Designing a minibinder against a Bradyrhizobium ferredoxin

The target is a ferredoxin from an unclassified Bradyrhizobium.

Target sequence: MTKIIYVDPRNATQTVDLADGTSLMQGALASGVDGIVAECGGNAMCATCHVYIEPERMADLPLMSEEESALLEGVAASRKSNSRLSCQVKVHVGLEGMTIYVAPAQ

Starting binder: SFVYEIAMRIYYVIVMSGKLSLSEKIYQLKFLLRMLENSGDDSAEVRFMKRVIRRVIRRREERQ

Folding the sequences together gives this model.
């Protein structure tokens, strides 16, 4: 289990223990975190799982695929240097205590 | 769906091209969008692909 901290668009925080291999999007949905829509069940194509990663922890994440980068061009909120699609990030022990900010629009 | 898979490949190639100009990318994205609008595919994944494409077109037009 790895601890993840979700911050919704209203700055409400929720700390959740997630099994390794669970995506950040799946963890948010299972825990009732507000703001992630995920209408297509985790397909990166829906682009409704946009989050901002804690900036100091960006290096802890796997490299972004070119497909994810192309989809981030079309997310509803502003793309930032710390943007990811949460369905593309799987939890592992290296992410312990990471803070994830749900984007203000999906 | 087959339409979604093809559209995603075309979208990726357009967006990531090092050879297309801004106006050429906008043109190709508009063409792709029209193909999707005319495809008859009403699946959720195709609907979301169209939304993504529309946003990218709008944002790139703002850069012109």
């Amino acid at each position: 289990m790895t601890k993840i901290i979700y911050v919704d668009p209203r700055n409400a925080t929720q700390t959740v223990d997630l099994a390794d291999g669970t995506s950040l999007m799946q963890g948010a949905l299972a825990s009732g975190v507000d703001g992630i829509v995920a209408e297509c069940g985790g397909n990166a194509m829906c682009a409704t799982c946009h989050v901002y990663i804690e900036p100091e922890r960006m290096a802890d994440l796997p490299l972004m695929s070119e497909e994810e980068s192309a989809l981030l061009e079309g997310v509803a909120a502003s793309r930032k240097s710390n943007s990811r699609l949460s369905c593309q990030v799987k939890v592992h022990v290296g992410l312990e205590g990471m803070t994830i900010y749900v984007a203000p629009a999906q | 769906s087959f339409v979604y898979e093809i559209a995603m490949r075309i979208y990726y190639v357009i967006v990531m091209s090092g050879k297309l100009s801004l106006s050429e990318k906008i043109y190709q994205l508009k063409f792709l969008l029209r193909m999707l609008e005319n495809s008859g595919d009403d699946s959720a994944e195709v609907r979301f692909m169209k939304r993504v494409i529309r946003r990218v077109i709008r944002r790139r037009e703002e850069r012109q």

All structures and binding effects here are computed, not measured.

1. Is V56A predicted to be a weaker or stronger partner for the target than the starting binder, our initial reference? Result: Far weaker, it is predicted. Val56, in the binder's third helix, rests against target Glu73. With alanine, no reliable binding arrangement emerges, suggesting that this version of the interface depends on the larger side chain. The reference stays.

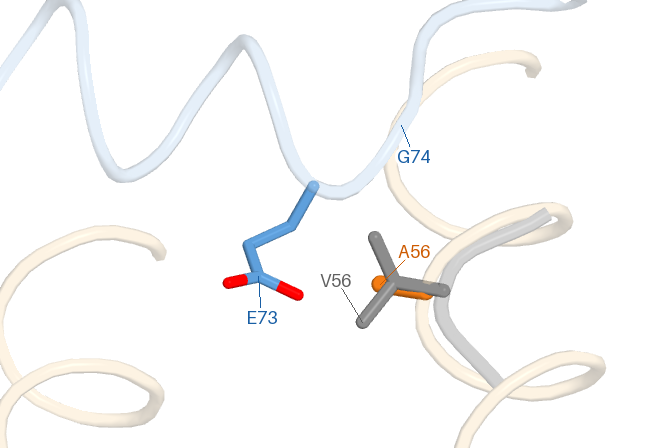
V56A laid onto the earlier design's pose near target Glu73 and Gly74, with the old side chain gray, the new one orange and target residues blue. Only one of the repeated predictions is pictured each time, with dashes for its possible hydrogen bonds; a bond that most other predictions lack is treated as absent in the text.

2. Is R55V worth synthesizing, judging by predicted affinity? Result: No, it is predicted to bind far worse and is dropped. Binder Arg55, also in helix 3, hydrogen-bonds to the backbone of target Gly74 and lies along Gly74, Val75 and Ala76. Valine's side chain cannot donate that bond, which may be why the model finds no convincing complex.

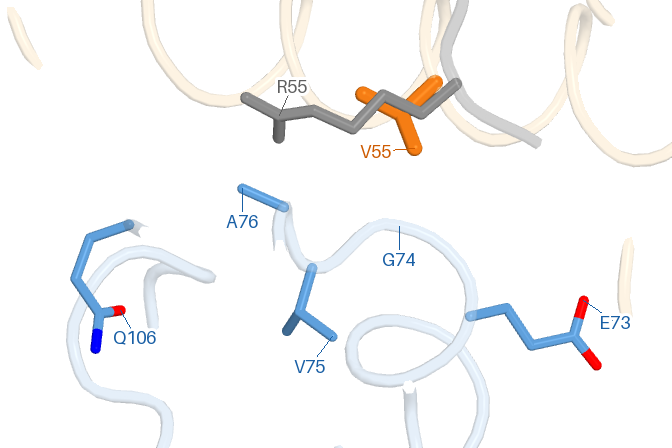
R55V beside target Gly74, Val75 and Ala76.

3. Before R55Y goes on the order sheet, is it expected to hurt binding? Result: Yes, predicted binding suffers greatly, so the reference stands. Tyrosine can donate a hydrogen bond, but its rigid ring probably cannot follow arginine's path to the target's Gly74 backbone. Its docking is too uncertain to assign contacts.

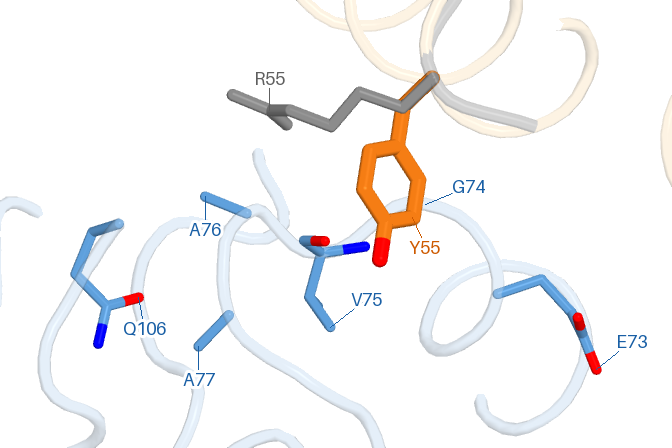
R55Y laid onto the earlier design's pose near target Gly74, Val75 and Ala76.

4. Is L36I+F48S+R55N+R59K predicted to bind less or more avidly than the reference? Result: More avidly, by prediction, and it becomes the reference. Binder Asn55 keeps the hydrogen bond to target Gly74 while giving up Val75 and Ala76, and Lys59 inherits arginine's bonds to the Glu73 and Val75 backbone. Ser48 only grazes the target's Glu39 and Cys46, where phenylalanine packed. Position 36, in helix 2, makes no lasting target contact either way. Elsewhere, binder Glu45 gains target Ala44 and Val52 gains Leu71, while Tyr12 loses Glu67 and Met16 loses Glu66. No single replacement can be credited.

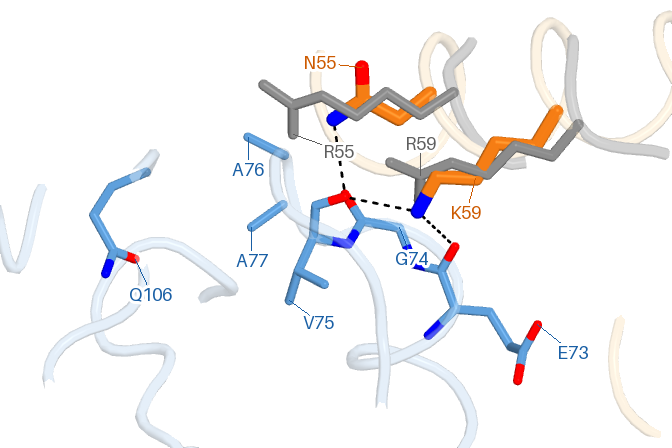
R55N and R59K beside target Glu73, Gly74, Val75 and Ala76.

5. Is V52T modelled as a weaker or stronger partner? Result: Stronger, the prediction suggests, and it is carried forward. This helix 3 position shifts from target Leu71 to Gly74. Threonine resembles valine in shape but carries a hydroxyl, which may suit the exposed backbone around a glycine. Binder Ser48 now settles against target Glu39, although Lys59 loses its bond to the Glu73 backbone.

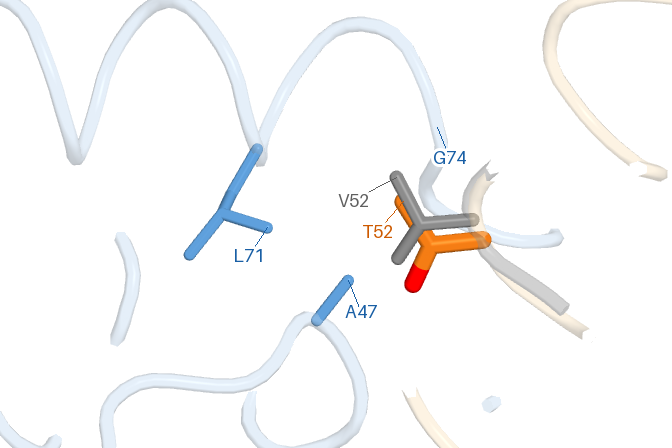
V52T with target Ala47, Leu71 and Gly74.

6. Does its computed affinity make V15E+E45V+S48K+R51Y worth synthesizing? Result: No, it is expected to bind far worse and is set aside. In the reference, binder Val15 in helix 1 touches target Ala70 and Glu73, Glu45 touches Ala44, Ser48 touches Glu39, and Arg51 forms a salt bridge with Glu39. The new design has no dependable docked structure. Removing that bridge and placing an acid near Glu73 are plausible causes, but this design cannot separate them.

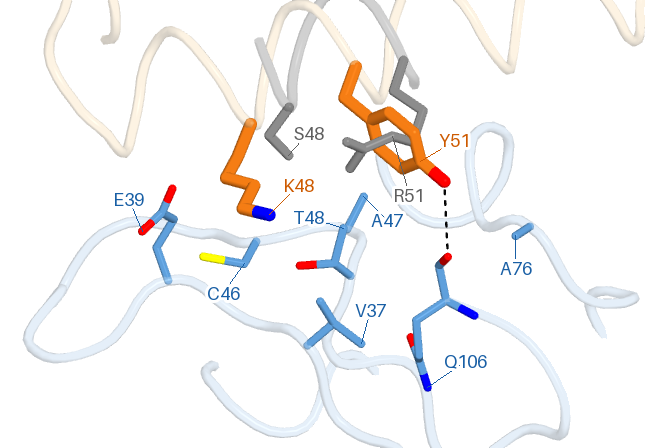
S48K and R51Y near target Glu39, Cys46, Ala47 and Thr48.

7. Before V56A is ordered on the current background, is it expected to hurt binding? Result: No, it is predicted to help, and this design becomes the reference. Binder Val56 leaned on target Glu73, whereas alanine just brushes Glu73 and Gly74. Binder Tyr11 gains a hydrogen bond to the target's Gly74 backbone, Arg51 reaches Thr48, and Asn55 reaches Val75. With neighboring positions changed since design 1, less bulk may now let the helix sit closer. The same replacement can have opposite effects in different surroundings.

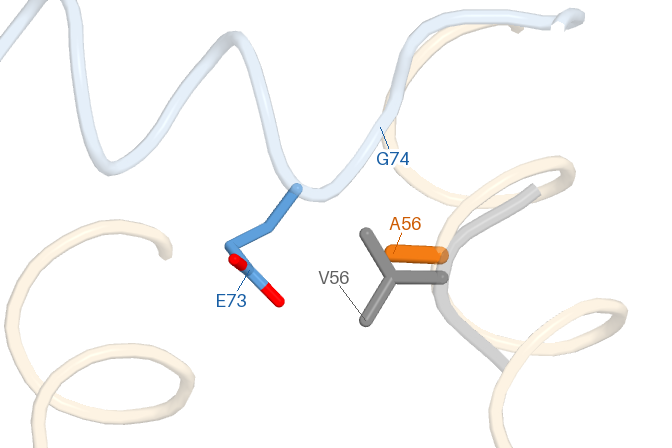
V56A beside target Glu73 and Gly74.

8. Is M16F+A44V+N55T+R58F expected to bind less or more avidly? Result: Far less avidly, by prediction, and it is not kept. Binder Met16 lay against target Ala70, and binder Ala44 skimmed Glu39 and Cys40. Asn55 and Arg58 hydrogen-bonded to the target backbone at Gly74 and Ala76, respectively. The model cannot place the new design with confidence. Disturbing those bonds could matter, as could the added bulk.

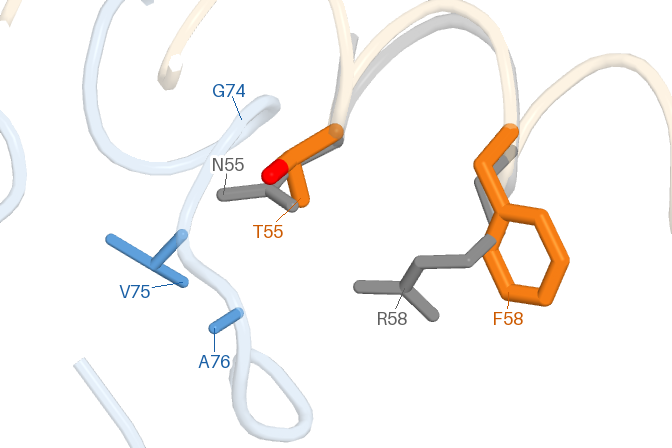
N55T and R58F near target Gly74, Val75 and Ala76.

9. Is K59N modelled as a weaker or stronger partner? Result: Much weaker in the prediction, so lysine stays. Binder Lys59, in helix 3, hydrogen-bonds to the backbone of target Val75 and Ala77. Asparagine makes only glancing contact with Glu73 and Val75. Reaching this loop's carbonyls seems to take a long, positively charged side chain, as both arginine and lysine provide.

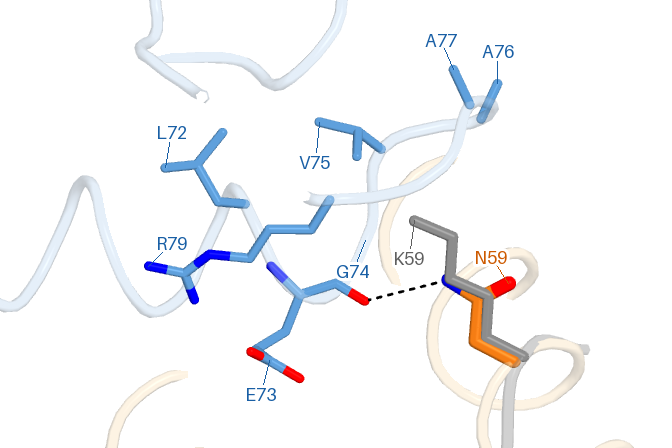
K59N with target Glu73, Val75 and Ala77.

10. Is N55H worth synthesizing, going by predicted affinity? Result: No, it is expected to bind far worse, and asparagine stays. Binder His55 preserves both the bond to target Gly74 and the packing along Gly74 to Ala76. Nearby, binder Arg51 loses target Thr48 and Arg58 loses its bond to Ala76. The ring may shift the helix, but the contacts at position 55 do not explain the drop.

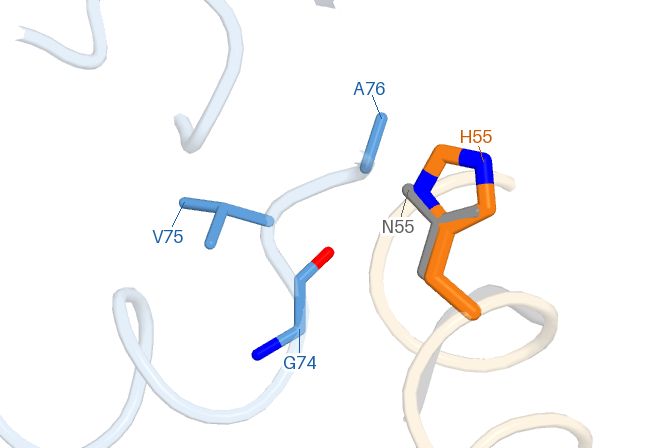
N55H beside target Gly74, Val75 and Ala76.

11. Before R58Y goes on the order sheet, is it predicted to hurt binding? Result: Yes, computed binding suffers badly, and the reference is unchanged. Binder Arg58, in helix 3, donates a hydrogen bond to the backbone of target Ala76. Tyrosine finds no lasting contact, and binder Arg51 again leaves target Thr48. A flexible, positive side chain plausibly suits the edge of this acidic target better than an aromatic ring.

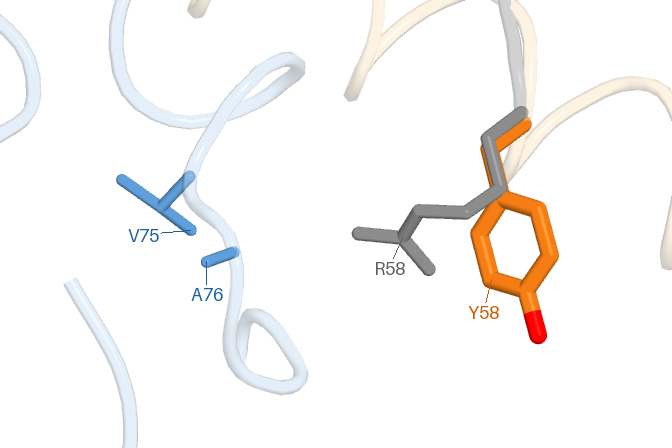
R58Y near target Val75 and Ala76.

12. Is V15E alone predicted to bind less or more avidly? Result: Far less avidly, as modelled, so valine stays. Binder Val15 covers target Ala70. Glutamate still touches Ala70 but brings its negative charge close to target Glu73. Binder Arg60 loses its salt bridge to Glu73, and Arg51 loses Thr48. Repulsion is the likely cause, and it may also have contributed in design 6.

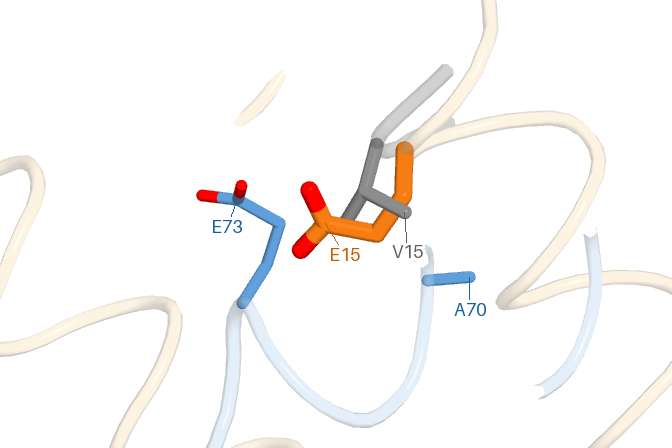
V15E with target Ala70 and Glu73.

13. Is A56N expected to be a weaker or stronger partner? Result: Much weaker, it is predicted, and it is discarded. Like alanine, binder Asn56 scarcely meets target Glu73 and Gly74. The losses lie elsewhere: binder Tyr11 gives up its bond to target Gly74, Tyr12 leaves Ala70, and Asn55 leaves Ala76. As design 7 suggested, extra bulk here may hold this version of the binder away from the target.

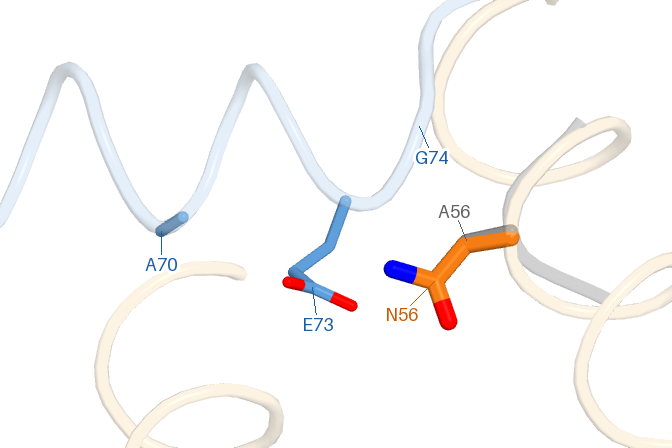
A56N near target Ala70, Glu73 and Gly74.

14. Does its computed affinity make N55L worth synthesizing? Result: No, it is predicted to bind far worse, leaving the reference in place. Leucine is close to asparagine in size but cannot reproduce its hydrogen bond to target Gly74, and no credible complex emerges. Taken with tyrosine and histidine, this suggests that binder position 55 needs a donor of suitable shape.

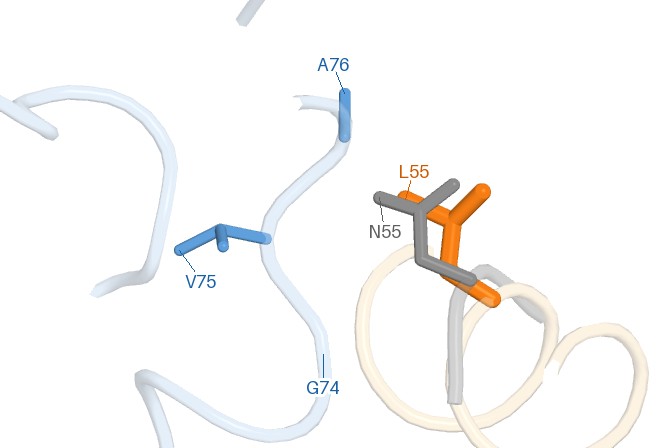
N55L beside target Gly74, Val75 and Ala76.

15. Before M8I+A44L+R51D+T52N is ordered, is it expected to hurt binding? Result: Yes, predicted binding falls sharply, and it is not kept. Binder Met8 lay on target Glu67 and Leu71, binder Ala44 skimmed Glu39 and Cys40, and Thr52 met Ala47 and Gly74. Binder Arg51 paired with target Glu39, touched Thr48 and bonded to the Gln106 backbone. The new design cannot be placed reliably. Aspartate at 51 would turn attraction to Glu39 into repulsion, though the other replacements may share responsibility.

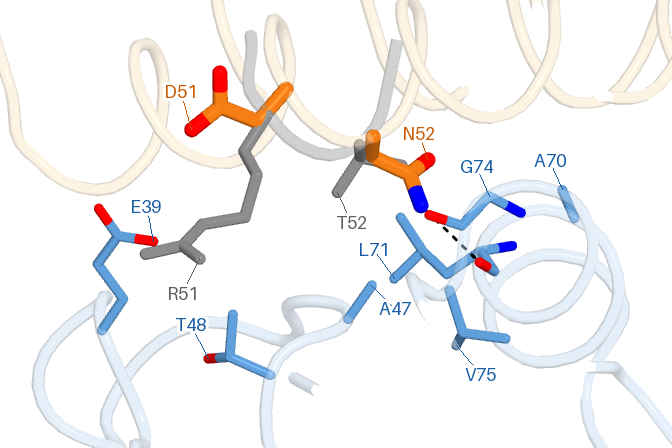
R51D and T52N near target Glu39, Ala47, Thr48 and Gly74.

16. Is Y12V expected to bind less or more avidly? Result: More avidly, by prediction, and it becomes the reference. Binder Tyr12, in helix 1, lay against target Glu66 and Ala70. Valine meets Glu67 and Ala70 instead, and binder Met16 gains target Ser69, so a smaller side chain may let the helices nest better. Meanwhile, binder Arg51 loses target Thr48, Asn55 loses Ala76, and Arg58 loses its Ala76 bond. Those contacts are apparently dispensable here, so their loss may not fully explain the earlier drops.

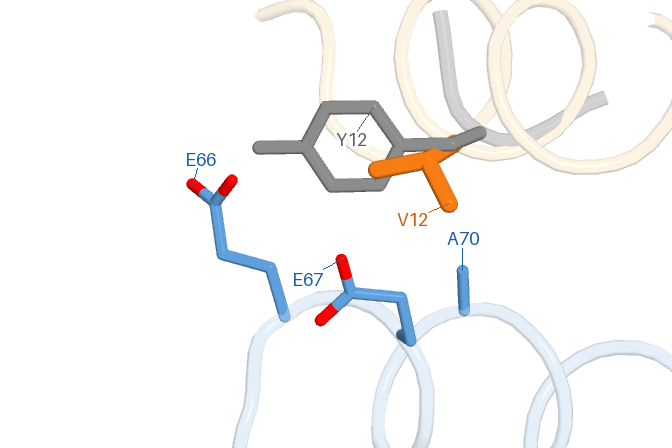
Y12V with target Glu66, Glu67 and Ala70.

17. Is R60W modelled as a weaker or stronger partner? Result: Apparently neither, as predicted binding is about the same, and arginine stays. Binder Arg60, in helix 3, forms a salt bridge with target Glu73. Tryptophan substitutes a hydrogen bond and packing against the same residue, while binder Val12 and Met16 gain target Glu66. The exchange seems roughly even.

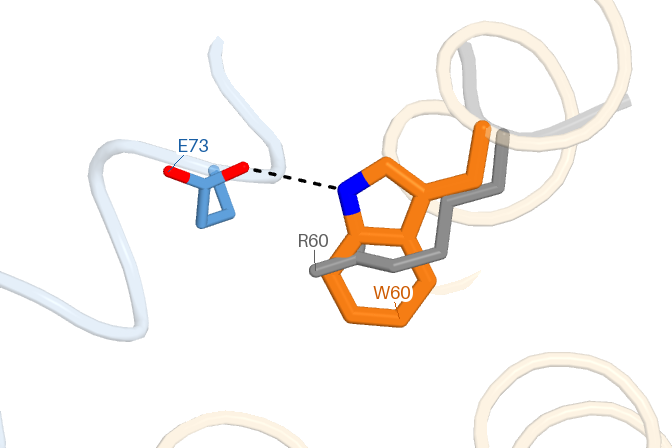
R60W beside target Glu73.

18. Is Y11I worth synthesizing, judging by predicted affinity? Result: No, it is predicted to bind worse, so tyrosine stays. Binder Tyr11, in helix 1, covers target Ala70 and Leu71 and hydrogen-bonds to the Ala70 backbone. Isoleucine hardly reaches Ala70. Binder Val12 trades target Ala70 for Glu66 and Thr52 gains Leu71, but these shifts apparently cannot make up for the ring and its hydroxyl.

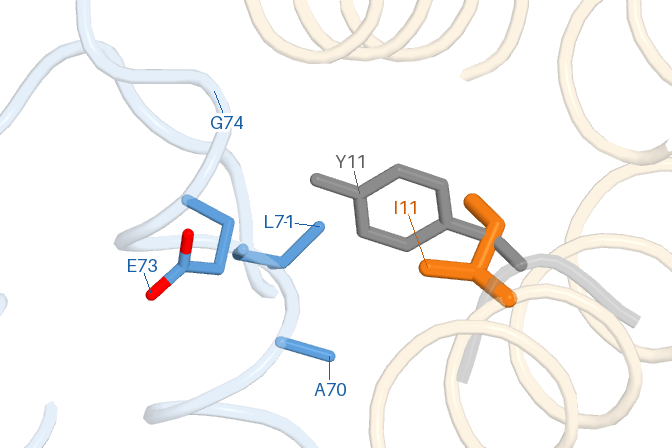
Y11I with target Ala70 and Leu71.

The best overall is design 16, which carries Y12V+L36I+F48S+V52T+R55N+V56A+R59K. It is predicted to bind far better than the starting binder, with a confidently modelled interface.

Final binder: SFVYEIAMRIYVVIVMSGKLSLSEKIYQLKFLLRMIENSGDDSAEVRSMKRTIRNAIRKREERQ

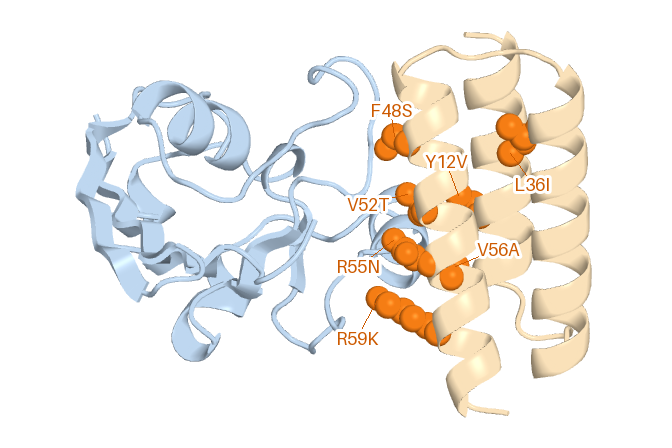
The final complex, with the target pale blue, the binder pale orange and side chains that differ from the start shown as orange spheres.

The predictions favor a binder that covers the target's Glu67 to Leu71 surface with helix 1. Tyr11 supplies a ring and a backbone hydrogen bond, while compact, nonpolar valines suit positions 12 and 15. Binder Met8 and Met16 extend this patch, and Tyr4 reaches target Ala44 and Met45, though none of these was tested alone.

On helix 3, the predictions favor donors for the target's exposed backbone: Asn55 for Gly74, and a long, positive Lys59 for Val75 and Ala77. Threonine suits position 52, and alanine suits 56 once its neighbors have changed. Binder Ser48 and Arg51 engage target Glu39, although their separate contributions are unknown. Arginine and tryptophan at 60 serve about equally against Glu73.

The predictions argue against an acid facing Glu73, and probably one facing Glu39. They also disfavor nonpolar or ring side chains at binder position 55, tyrosine at 58, isoleucine at 11, and asparagine at 56 or 59.